The surface to be bound poses a problem of mixed chemistry. Its strands expose hydrophobic side chains among basic ones, while a neighbouring loop carries a run of acidic residues, so a partner must cover nonpolar surface and accommodate both kinds of charge. The target is a PASTA domain-containing protein from Eubacteriales, and the binder is a 90-residue minibinder. All structures and binding outcomes here are computer predictions, not measurements.

Target: MVNMPNVLGMRLEDALAECRAQGVEPEIVMTLPPKGREQGTIRVIRAKEGVLTVSRFEDELSPVVQ

Starting binder: MKIIFNLNFLVDDDGDIEVIVYSKNGVQVKIIDMTVGELIEELKKYDPDSEVEFTDEETGLDYALVDAWEHKEGKDTVLYLEVRLIVKKQ

Structure prediction before any mutation:
């Protein structure tokens, strides 16, 4: 039972600061959709077993217009 | 026809499907407590031409599926579903 702080959705920098404040030094893995994403902020989308899985998201929301 | 997943039924639990909710307040992650196979069987109950949306009943906001991909993370294979806020024209 490893105590990872709840960092889901945080920017990677903020997530690392929180992990280190609690004595955790996580491994970082990036995943992207098939098309890739060259711009945006790296954010945490999974935190398990000492690993932060991250992806890239635009800083401003581009909503779907219907 | 639309199939609507209620985001409030998605529990933060140990599952193989993660929904990435991209909204004005950043990114939230919800977990579907199902395998991909279980989700496939559930969806077969509906017209295959149906559209799929996600709804947050607390806010009344609806989200569209905009991307999906898998990533192998150790022994786990995780399906990521990215959803984005739907804004309706008046």
């Amino acid at each position: 039972m490893v105590n990872m702080p709840n960092v889901l959705g945080m920017r990677l920098e903020d997530a690392l600061a929180e992990c280190r404040a609690q004595g955790v030094e996580p491994e970082i893995v990036m995943t992207l959709p098939p098309k890739g994403r060259e711009q945006g902020t790296i954010r945490v989308i999974r935190a398990k077993e000492g690993v932060l899985t991250v992806s890239r998201f635009e800083d401003e929301l581009s909503p779907v217009v219907q | 026809m639309k199939i609507i997943f209620n985001l409030n039924f998605l529990v933060d639990d140990d599952g193989d499907i993660e929904v990435i909710v991209y909204s004005k307040n950043g990114v939230q992650v919800k977990i579907i407590d199902m395998t991909v196979g279980e989700l496939i069987e559930e969806l077969k109950k509906y017209d295959p031409d149906s559209e799929v949306e996600f709804t947050d009943e607390e806010t009344g906001l609806d989200y569209a599926l905009v991307d999906a991909w898998e990533h192998k993370e150790g022994k786990d294979t995780v399906l990521y579903l990215e959803v984005r806020l739907i804004v309706k024209k008046q």

Each step is compared with the baseline, the best design so far. Replacements are always in the binder.

The first step, V27R with K89N, is predicted to bind far worse, and no reliable complex emerges. V27 had rested against target R43 and F57, where an arginine might be crowded and repelled. Loop residue K89 had packed against target V65, so either replacement could be responsible.

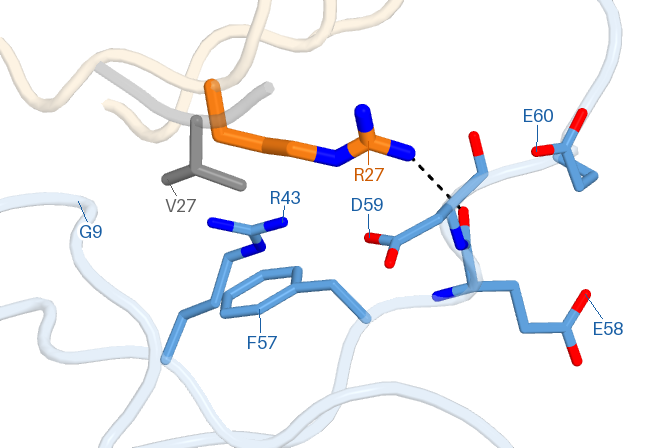
V27R near target R43 and F57, with the old side chain gray, the new one orange and target residues blue. Each close-up shows one of several predicted models, with close polar atoms joined by dashes; the text follows the consensus of the predictions, so the two can differ.

With Y80Q and L85M, predicted binding is much weaker, and the binder's placement becomes uncertain. Both positions lie on strand 6, where Y80 had covered target I45 and L85 had met target L61. Methionine stays hydrophobic, so trading the aromatic ring for a polar amide seems the likelier cause.

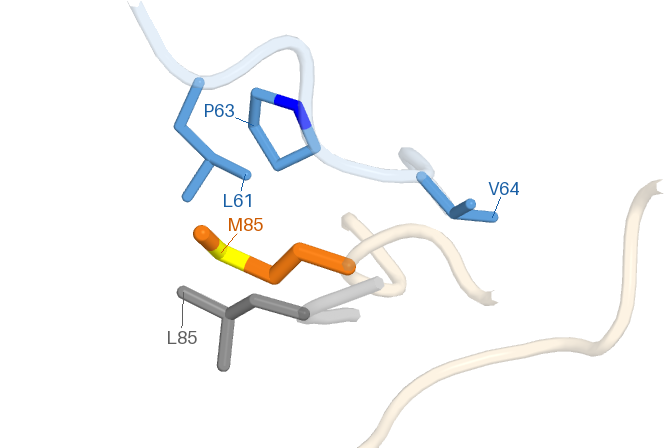
L85M near target L61, P63 and V64, with the variant superimposed on the earlier design's pose.

The pair K2R and E73M is predicted to bind far more weakly, again without a dependable arrangement. K2 had no lasting contact, whereas E73, on strand 5, formed a salt bridge with target R46 and a hydrogen bond with target T53. Methionine cannot replace that carboxylate, which probably explains the loss.

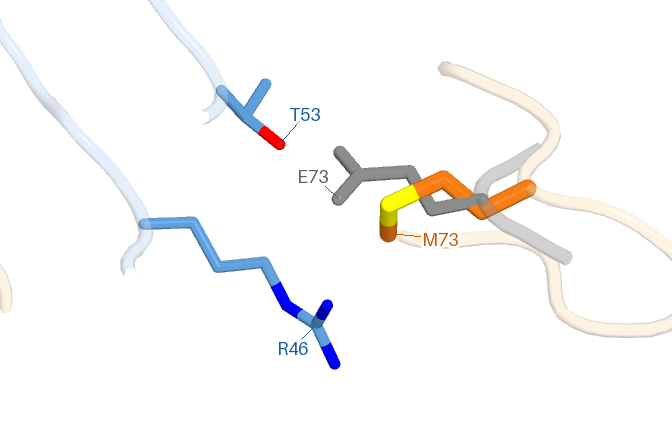
E73M beside target R46 and T53.

V66A and L85F leave predicted binding essentially unchanged. V66 had only grazed target V64. F85 keeps the packing on target L61 and the backbone hydrogen bond to V64, and also reaches P63. The position apparently accepts another hydrophobic shape, but the starting design remains the baseline.

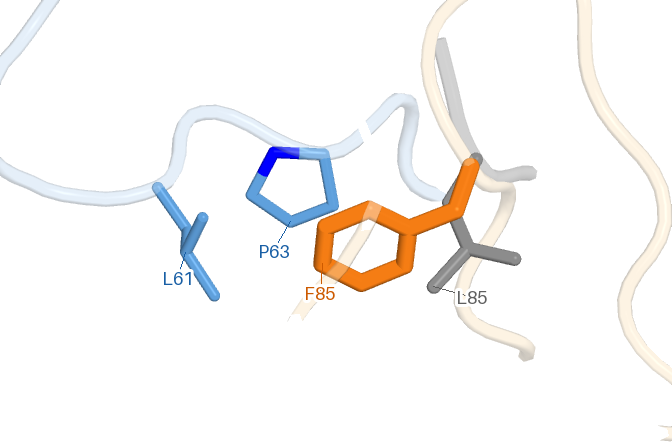
L85F beside target L61 and P63.

The variant carrying V11S and Y22R is predicted to bind better. Loop position 11 has no lasting contact before or after. On strand 2, Y22 had packed on target E58 and L61 and hydrogen-bonded to the backbone of E58 and E60. R22 retains L61 and the E58 hydrogen bond, gives up the others and adds packing on target F57. Its positive charge may suit this acidic loop, although no salt bridge appears. Both replacements enter the baseline.

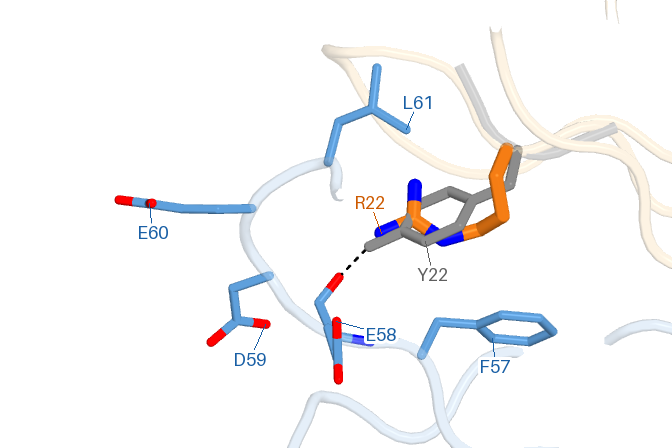
Y22R beside target F57 through L61.

A68S with D76K makes little difference to predicted binding. Position 68 just brushes target P34 either way. On strand 6, D76 had formed salt bridges with target R46 and K48, and K76 instead puts a positive charge near R46. Binder D14 now pairs with R46, perhaps compensating. The baseline stands.

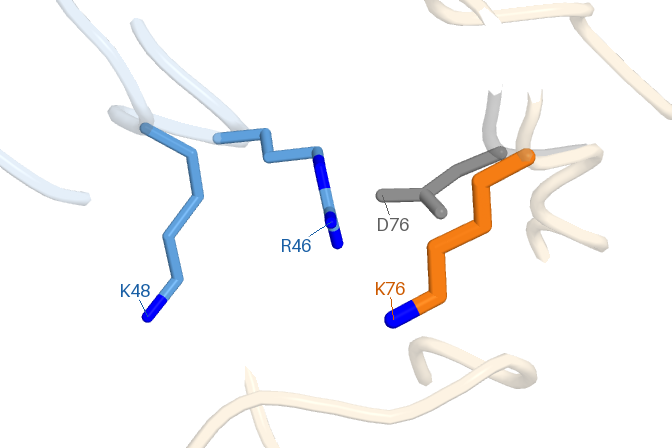
D76K beside target R46 and K48.

Predicted binding also holds about level with D14W and V29L, and neither is kept. In its loop, W14 still lies against target K48 but cannot form the aspartate's salt bridge. On strand 3, L29 keeps target I45 and reaches L8. The added hydrophobic contact may offset the lost charge pair, or both may matter little.

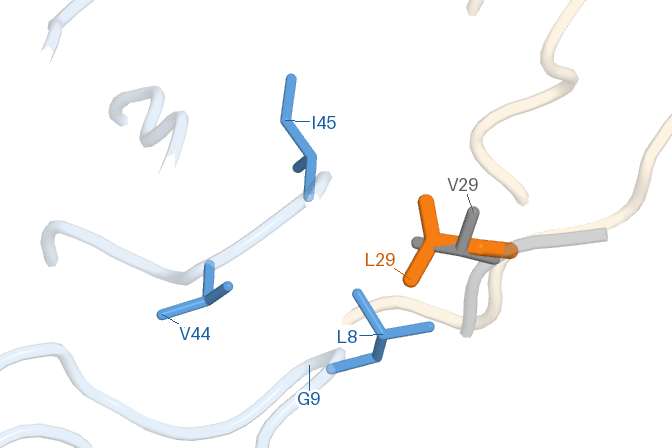
V29L near target L8 and I45.

R22Q together with E82R is predicted to bind more weakly. Q22 keeps target L61 but loses F57 and the hydrogen bond to the E58 backbone. On strand 6, R82 packs on F57 but forfeits the glutamate's salt bridge to target R37. Each replacement removes a polar link, so their effects cannot be separated.

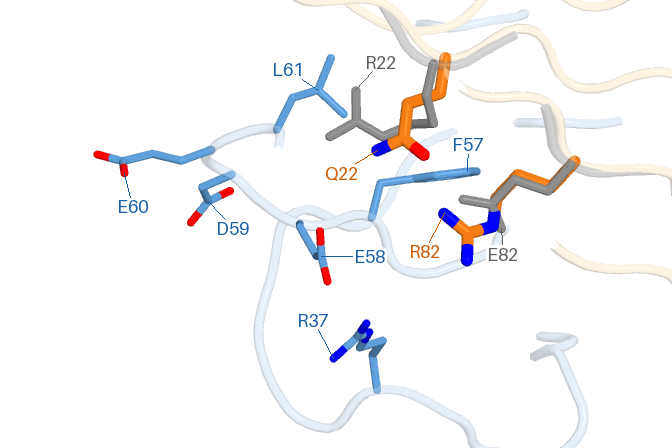
R22Q and E82R with target R37 and F57 through L61.

With E18Y and K24E, the design is predicted to bind far more tightly. On strand 2, E18 had packed on target R46 and formed a salt bridge with it; Y18 keeps the packing and makes a hydrogen bond instead. An aromatic ring can lie favorably against arginine, and binder E73 and D76 still supply countercharge. Loop position 24 only skims target L61 before and after. The tyrosine is the likelier contributor, though the contacts do not fully explain so large a gain. Both replacements are carried forward.

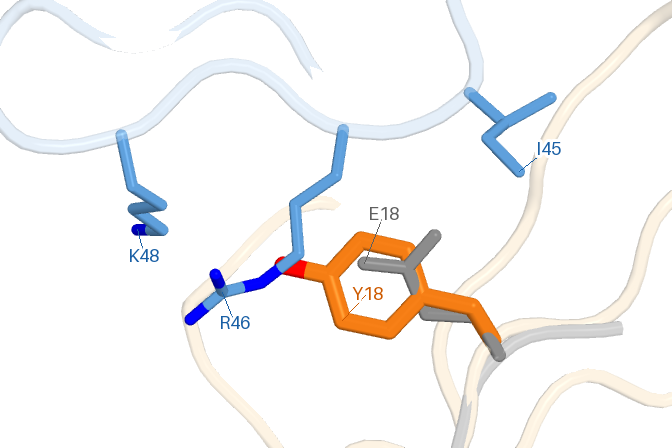
E18Y near target I45, R46 and K48.

Predicted binding is much weaker after W69L and I86S. On strand 5, W69 had hydrogen-bonded to target T31 and spread across L32, P33 and P34. The smaller leucine touches T31 and P34 and has no side-chain donor. S86 exchanges packing on target Q66 for a hydrogen bond. Losing the broad indole ring is a plausible cause, though not an isolated one.

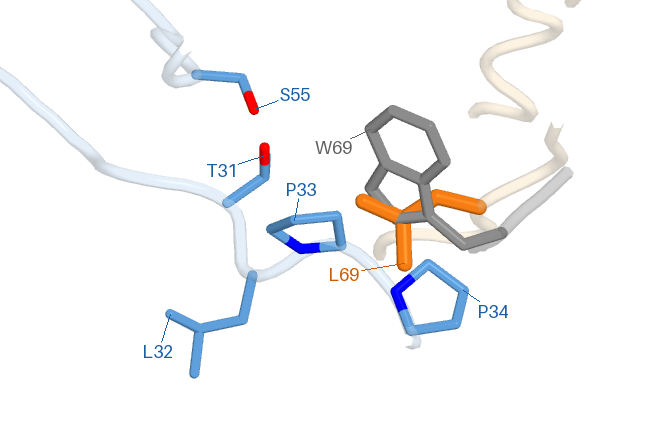
W69L beside target T31 through P34.

V27S with W69E is predicted to bind far worse, and the complex has no convincing arrangement. In the baseline, V27 fits against target G9, R43 and F57, and W69 covers the proline-rich loop. Polar side chains are probably poor substitutes at both patches.

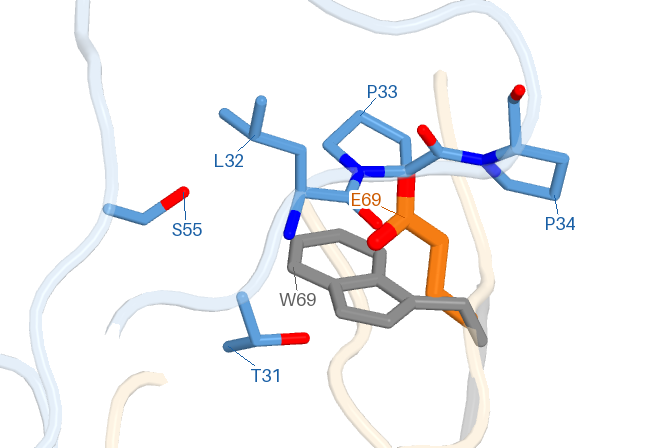
W69E near target T31 through P34, with the variant superimposed on the earlier design's pose.

The combination of E73D and V87P is predicted to bind much more weakly. D73 preserves the salt bridge to target R46 and the hydrogen bond to T53. V87, on strand 6, had packed on target P63 and V65 and made backbone hydrogen bonds with V64 and Q66. P87 loses all of these, and binder L85 loses its bond to V64. Proline lacks an amide hydrogen and distorts strands, so disrupted strand pairing is the probable explanation.

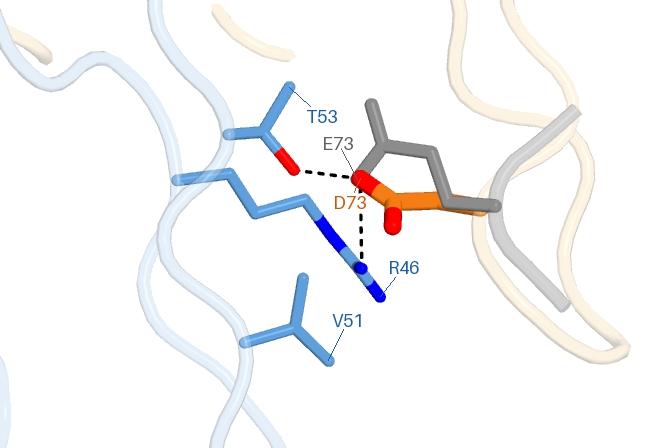
E73D near target R46 and T53.

Y18Q and V27Q give far weaker predicted binding. Q18 still lies against target R46 but loses the hydrogen bond and has no ring to offer. Q27 keeps target R43 and F57 but no longer meets G9. A flexible polar amide may fit either site poorly.

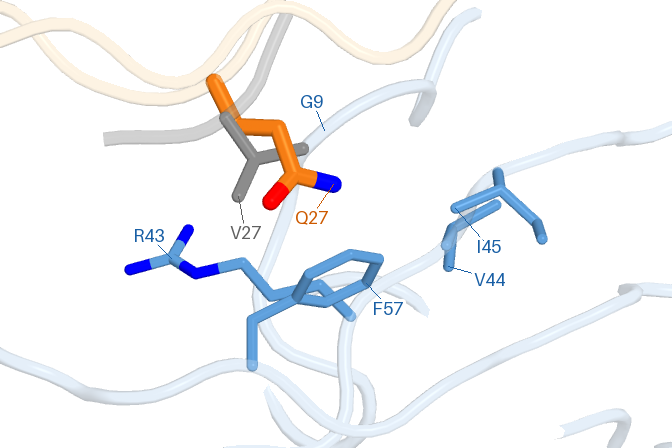
V27Q near target G9, R43 and F57.

With E82D and L85W, the binder is predicted to bind worse. D82 keeps the salt bridge to target R37, while W85 retains its backbone bond and extends from target L61 to S62 and P63. The contacts do not explain the decline, and show that touching more of the target need not help.

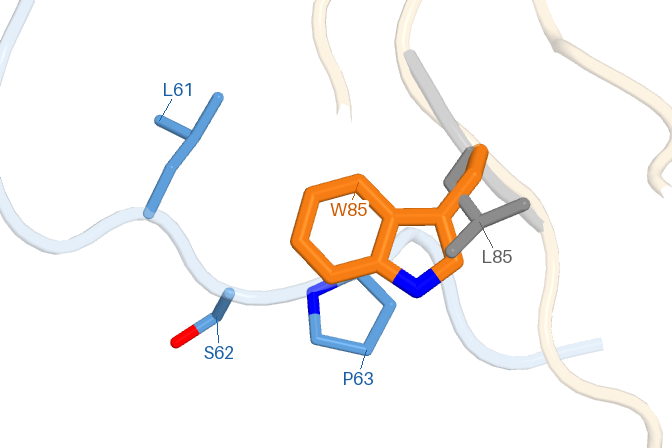
L85W beside target L61, S62 and P63.

Predicted binding is weaker with E53P and A64G. On strand 4, E53 had only grazed target Q66, and P53 makes no lasting contact. On strand 5, removing the methyl group of A64 leaves little to meet target V64. Proline and glycine may also destabilize the binder's own sheet.

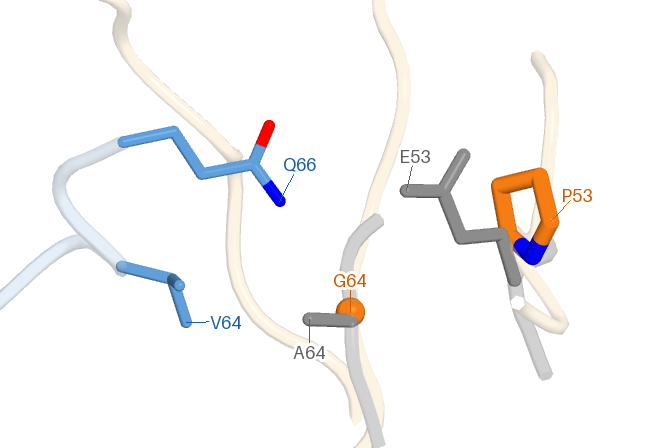
A64G and E53P with target V64 and Q66.

D14E with V27A is predicted to bind more weakly. Despite keeping its charge, E14 loses the salt bridge to target K48. A27 loses target F57 and scarcely reaches G9 and R43. Since the same salt bridge was lost without an overall penalty in the D14W variant, the reduced packing is the stronger suspect.

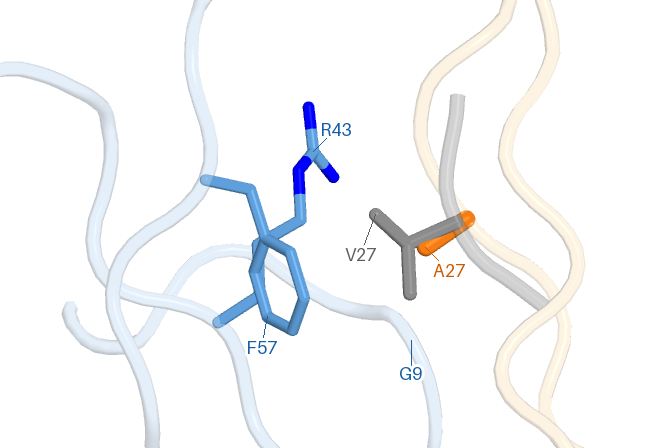
V27A near target G9, R43 and F57.

The best design overall carries V11S, E18Y, Y22R and K24E, and is predicted to bind far better than the starting one.

Final binder: MKIIFNLNFLSDDDGDIYVIVRSENGVQVKIIDMTVGELIEELKKYDPDSEVEFTDEETGLDYALVDAWEHKEGKDTVLYLEVRLIVKKQ

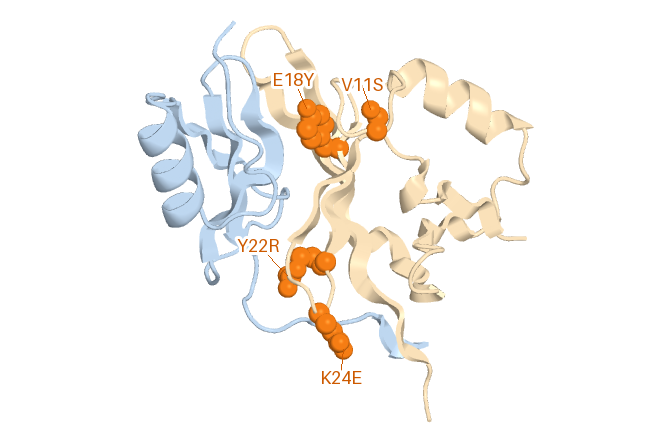
The final complex, with the target pale blue, the binder pale orange and side chains that differ from the start as orange spheres.

For this target, the predictions favor a binder sheet that combines nonpolar packing with well-placed polar groups, although paired replacements make each assignment an inference. Target R46 is best served by tyrosine at binder position 18 with a carboxylate at 73. Arginine at 22 suits target F57 and the acidic loop, and E82 answers target R37, while the charges at 14 and 76 appear less important.

The favored packing comes from a compact hydrophobic residue such as valine at 27, tryptophan at 69 against the target's prolines, Y80 with I20 and V29 around target I45, and leucine or phenylalanine at 85. The backbone from 85 to 89 should remain able to pair with the target's terminal strand. The predictions discourage polar or smaller side chains at 27 and 69, a polar amide at 80, loss of the charge at 73, and proline or glycine in the interface strands.